Side-chain replacements in a minibinder against HypA

The target was the hydrogenase maturation factor HypA from Halobacteria.

Target sequence: MHELSIASRLVDRALSAADEHDADDVEALAIDVGRAAHVNPDQLQFCLETAVDETIAADATIDIETVSPRARCDCGWDGEPDRLEETIAYAPDVRCPDCGKRAELVAGRECRLRSIEIPDANATEASS

Starting binder sequence: SRREERRRKLERLFGIYAQTKAEMAAEWRAIEARPPGSPETQRLKREFFRDYRAKERAYREFKRKIERQ

Backbone model:
Amino acid sequence: MHELSIASRLVDRALSAADEHDADDVEALAIDVGRAAHVNPDQLQFCLETAVDETIAADATIDIETVSPRARCDCGWDGEPDRLEETIAYAPDVRCPDCGKRAELVAGRECRLRSIEIPDANATEASS
Amino acid sequence: SRREERRRKLERLFGIYAQTKAEMAAEWRAIEARPPGSPETQRLKREFFRDYRAKERAYREFKRKIERQ
Repeated sequence: MHELSIASRLVDRALSAADEHDADDVEALAIDVGRAAHVNPDQLQFCLETAVDETIAADATIDIETVSPRARCDCGWDGEPDRLEETIAYAPDVRCPDCGKRAELVAGRECRLRSIEIPDANATEASS
Repeated sequence: SRREERRRKLERLFGIYAQTKAEMAAEWRAIEARPPGSPETQRLKREFFRDYRAKERAYREFKRKIERQ
């Protein structure tokens, strides 16, 4: 469980994204938390609220959404793998239910910044 | 009160960090169960201490932010 480090990294990413858009305020952070990331969403929320303090995101709304795991197989199967909670850290590879070969976990193991909301810069440049 | 709210936040932060340390202790035991002296075991140990120091720095930073509220 790495809520402190994850929160720091997500806020740094949000601030970098805001800087790329020349924003000096961040109104919202949208966060995806993978169900297989072994992260407590309530604790991550607390850490994010602390990490944004004294930044341009200090007053941002923080929205956390839990993301179901997804896997893909070379055979064409794409779906939610079975028994993921037992297999992520300590078990063999995720197996495709159609062909039995290894499938690649493509979502649900990480926490990521999905988006930020910043003030509408287009509104200030719309005249003339 | 502000002082009581700050104390509650610090207790919560400490709990989060204590859980993190418990998980790292389990990770360390798994590394110790590997062949001693192998290059991969040595790499895992170096990465573990780097990660541990980074997490300790993060904890201190969060604690300082709460203390200033």

All structures and outcomes described here were predicted by a model, and none was measured in an experiment.

The first candidate made the replacements R12H, L13I and E23M in the starting binder, which served as the reference. The predicted binding verdict was strongly unfavorable. In the binder's first helix, R12 had hydrogen-bonded to target Q43 and the backbone of D42 while resting against F46. Binder L13 had touched target L4 and F46, whereas E23 had no stable partner. The variant could not be placed reliably, so its contacts were unknown, but histidine may have been too short to reach arginine's partners.

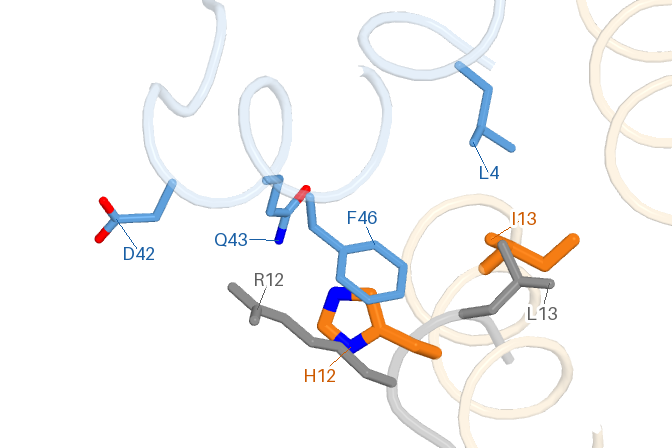
R12H and L13I near target L4, D42, Q43 and F46, with old side chains in gray, new ones in orange and target residues in blue. These views use one predicted model apiece and draw its polar contacts as dashes; the discussion ignores those that don't recur across predictions.

The Q19N, E23F and K65R variant was predicted to bind far worse, and it had no dependable pose. Of these binder residues, only K65 in the second helix had held steady contacts, lying against target T50 and hydrogen-bonding to the backbone of A51 and D53. Arginine kept the charge, but its broader tip may have fitted that backbone poorly. The other two replacements could also have contributed.

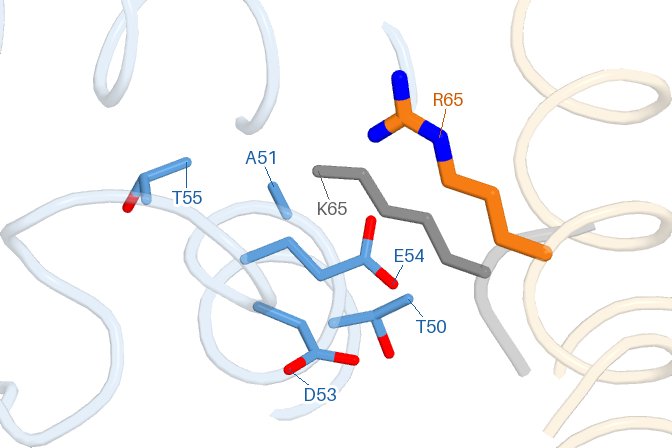
K65R overlaid on the reference pose, with target T50, A51, D53, E54 and T55.

With F62P and R68N, modelled binding deteriorated sharply, leaving no clear arrangement on the target. Binder F62 had nestled among target L4, C47, T50 and A51, and binder R68 had formed a salt bridge with target E54. Proline lacks a backbone NH and probably disturbed the second helix as well as removing the ring, while asparagine could not supply the positive charge.

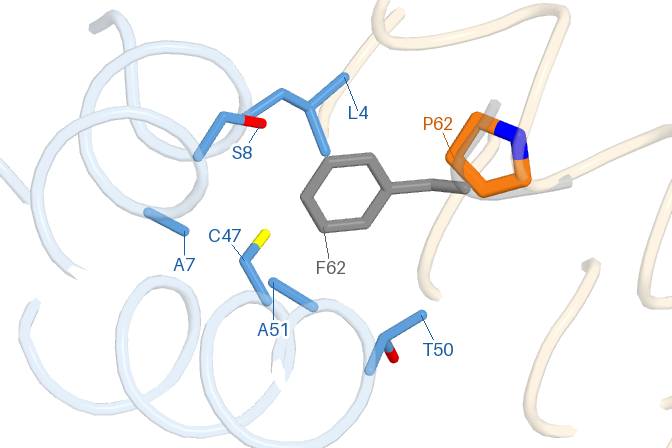
F62P overlaid on the reference pose, with target L4, A7, S8, C47, T50 and A51.

For K9H and R12K, the computed verdict was heavily unfavorable. Both original residues had leaned on target F46 from the first helix. No trustworthy pose emerged, but lysine offers fewer hydrogen-bond donors than arginine, so it may have failed to bridge target D42 and Q43. Histidine at binder position 9 also lacked lysine's long aliphatic stem.

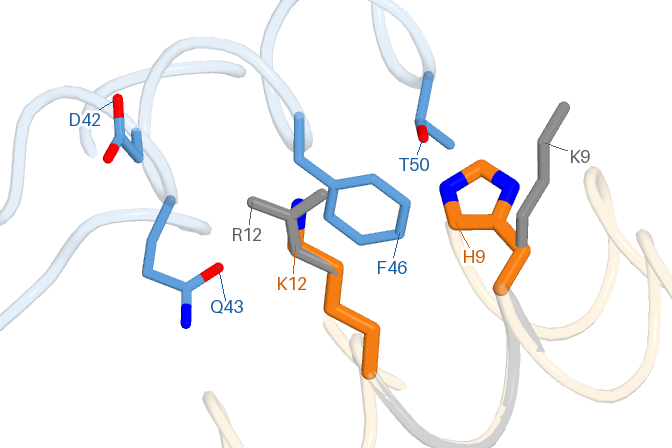
R12K and K9H overlaid on the reference pose, with target D42, Q43, F46 and T50.

The Q19M, Y59G and I66E candidate was expected to bind much worse, and its placement was uncertain. Binder Y59 had covered target L4, binder I66 had met target T50, and Q19 had made no lasting contact. Glycine removed a ring and tends to loosen helices, while glutamate put a charge at a packing position. Either could explain the loss.

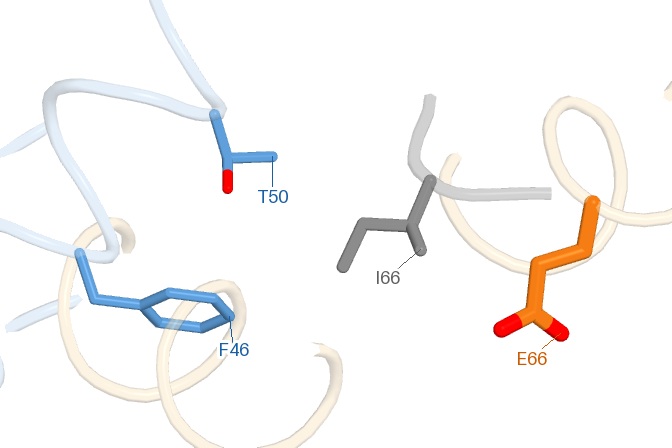
I66E overlaid on the reference pose, with target F46 and T50.

With D51E and R68I, both in the second helix, predicted binding fell steeply and the model found no convincing pose. Binder D51 had no regular partner, so the more obvious cost was the salt bridge from binder R68 to target E54, which isoleucine cannot form. This agreed with the R68N candidate, although neither tested that position alone.

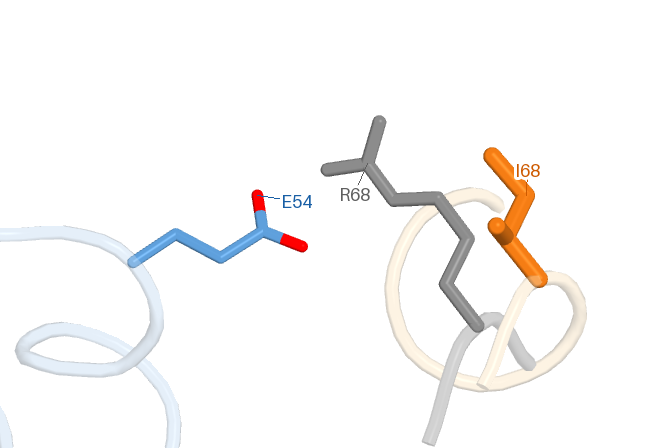
R68I overlaid on the reference pose, with target E54.

The predicted verdict on L13M, K65A and I66T was strongly unfavorable, with no reliable new contacts to inspect. Alanine could not reproduce the hydrogen bonds from binder K65 to the target backbone, and both second-helix replacements offered less nonpolar surface to target T50. The more flexible methionine may also have fitted target L4 and F46 less snugly than leucine had.

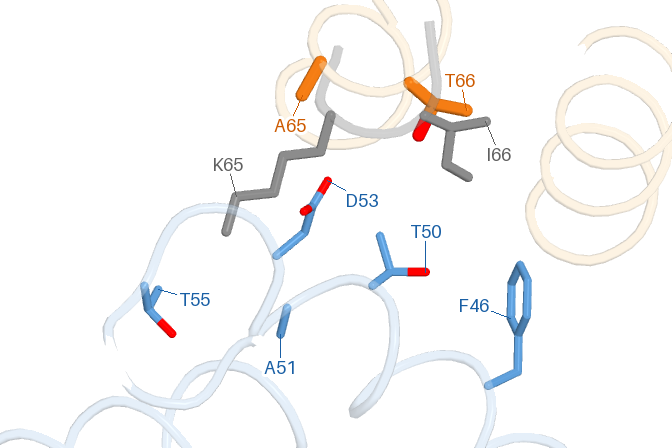
K65A and I66T overlaid on the reference pose, with target F46, T50, A51, D53 and T55.

The I16V, Y59Q and F62L variant bound far worse in the model and settled into no definite position. Binder I16 had sat against target L4, Q43, F46 and C47, and binder Y59 and F62 had also touched L4. Shrinking all three plausibly stripped too much hydrophobic cover from that leucine. The starting design remained the reference.

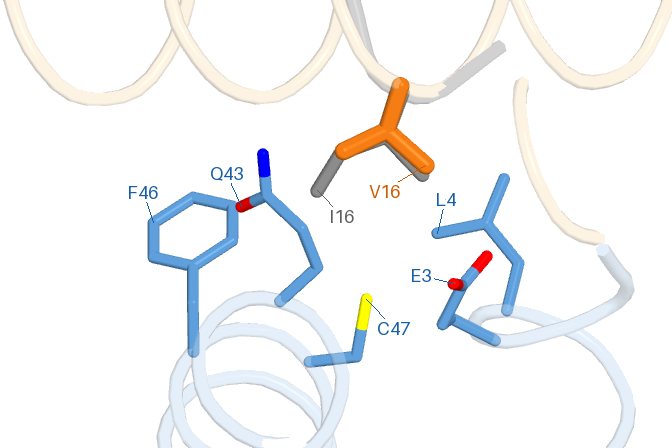
I16V overlaid on the reference pose, with target E3, L4, Q43, F46 and C47.

For E47Q, F48N and F62L, predicted binding improved, and this candidate became the reference. Binder L62 kept target C47, T50 and A51 but lost L4, as did binder L13. Binder positions 47 and 48 had no consistent target contact before or after, so the contacts did not explain the gain. Leucine at 62 was evidently tolerable in this combination.

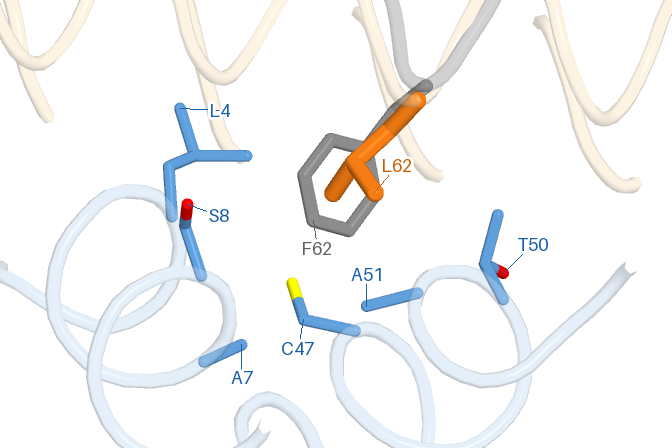
F62L with target L4, A7, S8, C47, T50 and A51.

For R12V, Q47M and D51V, the modelled verdict was very unfavorable, and the replacements were dropped. Binder V12 still touched target F46 but lost the hydrogen bond to Q43, and binder T20 lost its bond to the backbone of target M1. Meanwhile, binder M47 and V51 reached target Y90, binder A30 and I31 met target T87 and I88 respectively, and binder Q19 bonded to target Q43. These mostly nonpolar additions apparently could not make up for the polar groups removed.

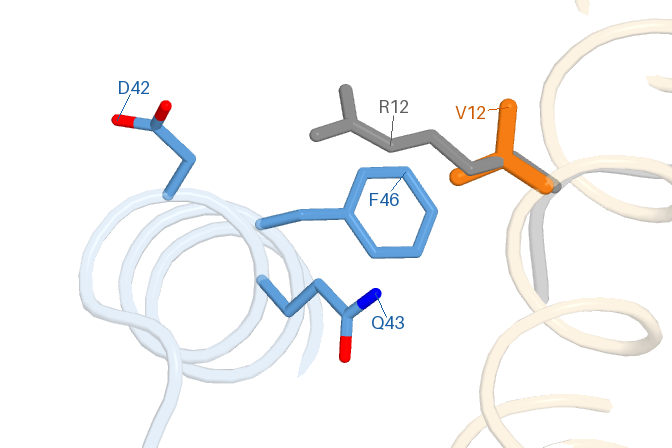
R12V with target D42, Q43 and F46.

The K55D and E61K variant was predicted to bind better, and both second-helix replacements were carried forward. Like the lysine, binder D55 touched and hydrogen-bonded to target H2, but it added bonds to the side chain and backbone of S5. A short carboxylate plausibly suited the start of that target helix, where backbone NH groups tend to be exposed. Binder K61 only grazed target S8 and D12, where glutamate had held no steady contact. Elsewhere, binder L13, M24 and E27 gained packing with target L4, H2 and I88 respectively, while binder R12 and E23 lost hydrogen bonds to target Q43 and M1.

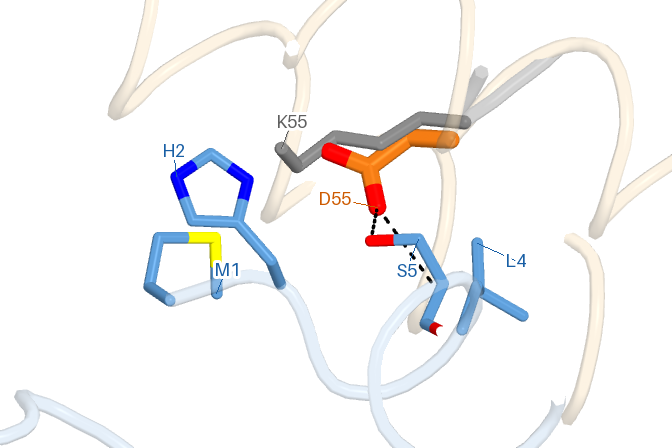
K55D with target M1, H2, L4 and S5.

With E23K, D55N and K61R, computed binding stayed about the same, so the reference was kept. Binder N55 merely brushed target L4 and S5, giving up aspartate's hydrogen bonds, and binder D51 lost its bond to target Y90. However, binder R61 formed a salt bridge with target D12, binder T20 met target H2, and binder Y59 and L62 reached target L4. Position 23 touched target M1 either way. Gains and losses may have cancelled.

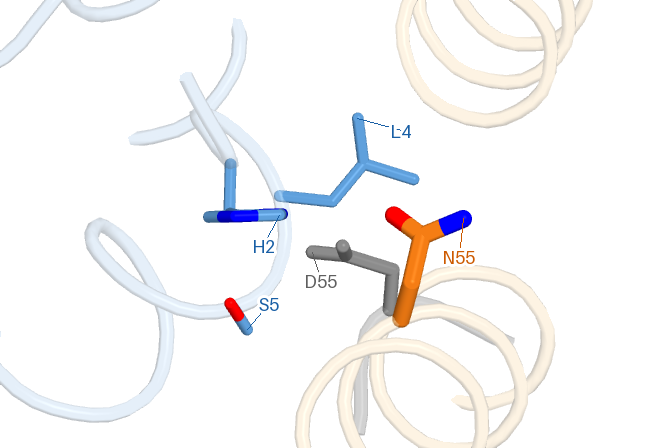
D55N with target H2, L4 and S5.

For M24V, L44F and L62F, the predicted verdict was favorable, making this the new reference. The restored binder F62 added target L4, A7 and S8 to leucine's contacts, and binder F44 added target A91 to I88 and Y90. Binder E27, I31 and N48 also gained packing on that target loop. In exchange, binder V24 largely withdrew from target H2, and binder L13, A30 and A58 lost some packing. The two rings probably filled space better than the leucines, though neither was tested separately.

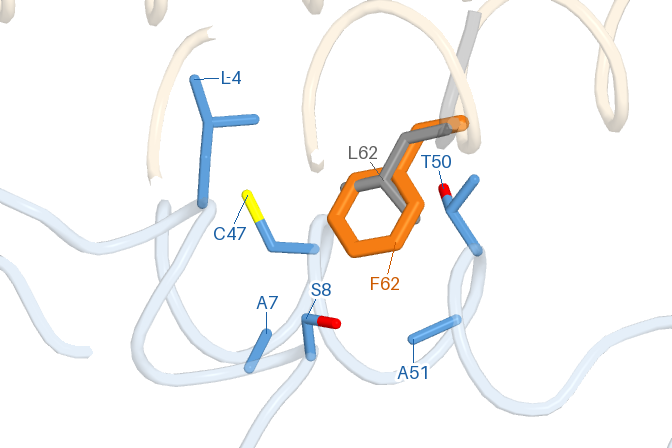
L62F with target L4, A7, S8, C47, T50 and A51.

The T20S, D51N and D55P variant was expected to bind far worse and could not be positioned with confidence. Binder T20 had only skimmed the target, but binder D51 had touched target H2 and hydrogen-bonded to Y90. Proline at 55 could not preserve the bonds to target H2 and S5. Since the candidate with asparagine there had held level, helix distortion or the accompanying replacements probably added to the damage.

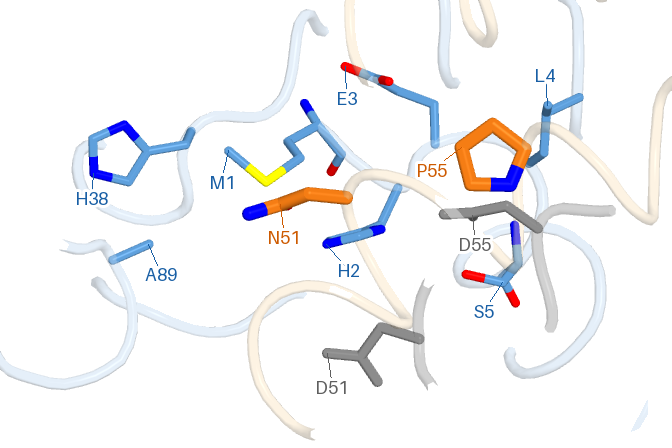
D55P and D51N overlaid on the reference pose, with target M1, H2, E3, L4, S5, H38 and A89.

With F62E and K65N, predicted binding deteriorated. Binder E62 retained target T50 and A51 and bonded to the A51 backbone, but lost L4, A7, S8 and C47. The shorter binder N65 scarcely reached lysine's former partners. A carboxylate likely suited this largely nonpolar patch poorly, and regained contacts from binder R12 to target Q43 and from binder Y59 to target L4 did not appear to compensate.

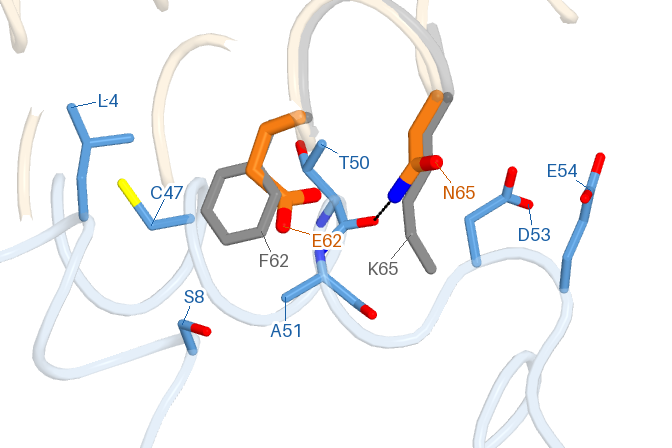
F62E and K65N with target L4, S8, C47, T50, A51, D53 and E54.

The computed verdict on Q19F and D51W was strongly unfavorable, with no credible pose. Binder Q19 had hydrogen-bonded to target Q43, and binder D51 had bonded to target Y90 while lying against H2. The bulky aromatic side chains presumably gave up those bonds and may have crowded the interface.

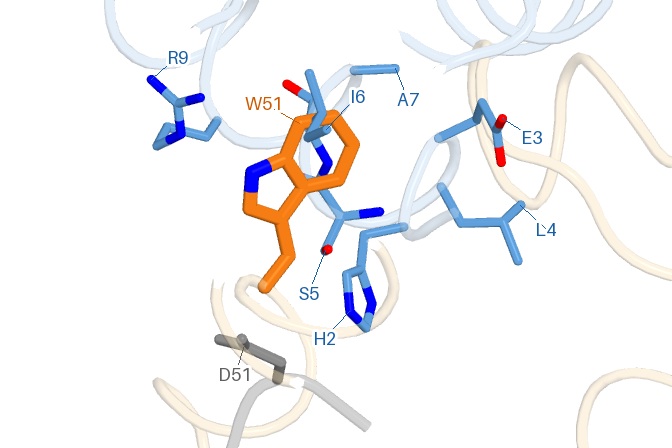
D51W overlaid on the reference pose, with target H2, E3, L4, S5, I6, A7 and R9.

The best design overall was the M24V, L44F and L62F candidate, predicted to bind far better than the start and with a confidently modelled interface. Its net replacements were M24V, L44F, E47Q, F48N, K55D and E61K, with position 62 back at phenylalanine.

Final binder sequence: SRREERRRKLERLFGIYAQTKAEVAAEWRAIEARPPGSPETQRFKRQNFRDYRADERAYRKFKRKIERQ

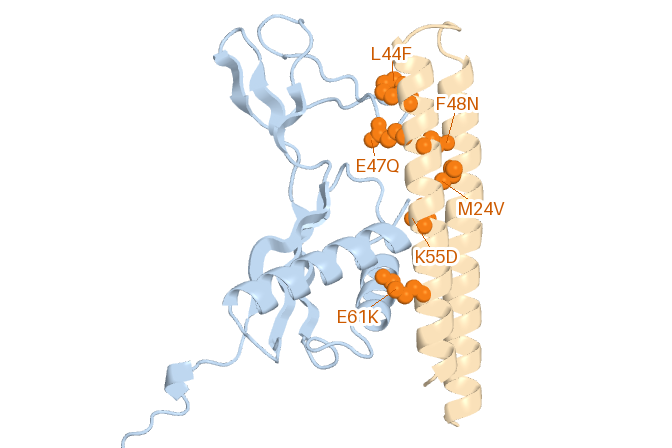
The whole final complex, with the target in pale blue, the binder in pale orange and side chains that differ from the start as orange spheres.

The predictions favored a hydrophobic center, with binder L13, I16, Y17, F62 and I66 covering the target surface formed by L4, F46, C47 and T50. Phenylalanine reached furthest at 62, although leucine was tolerated in some combinations. A second patch set nonpolar binder I31 and aromatic F44 against the target loop around I88 and Y90.

Around these patches, the model favored specific polar partners: binder R12 for the target D42 backbone, Q19 for target Q43, D51 for target Y90, D55 for target H2 and S5, K65 for the target backbone at A51 and D53, and R68 for target E54. The predictions argued against proline or glycine in the second helix, acidic residues at 62 or 66, hydrophobic residues at 51, and replacing R12, K65 or R68. Every candidate combined several replacements, so each of these single-position preferences remained an inference.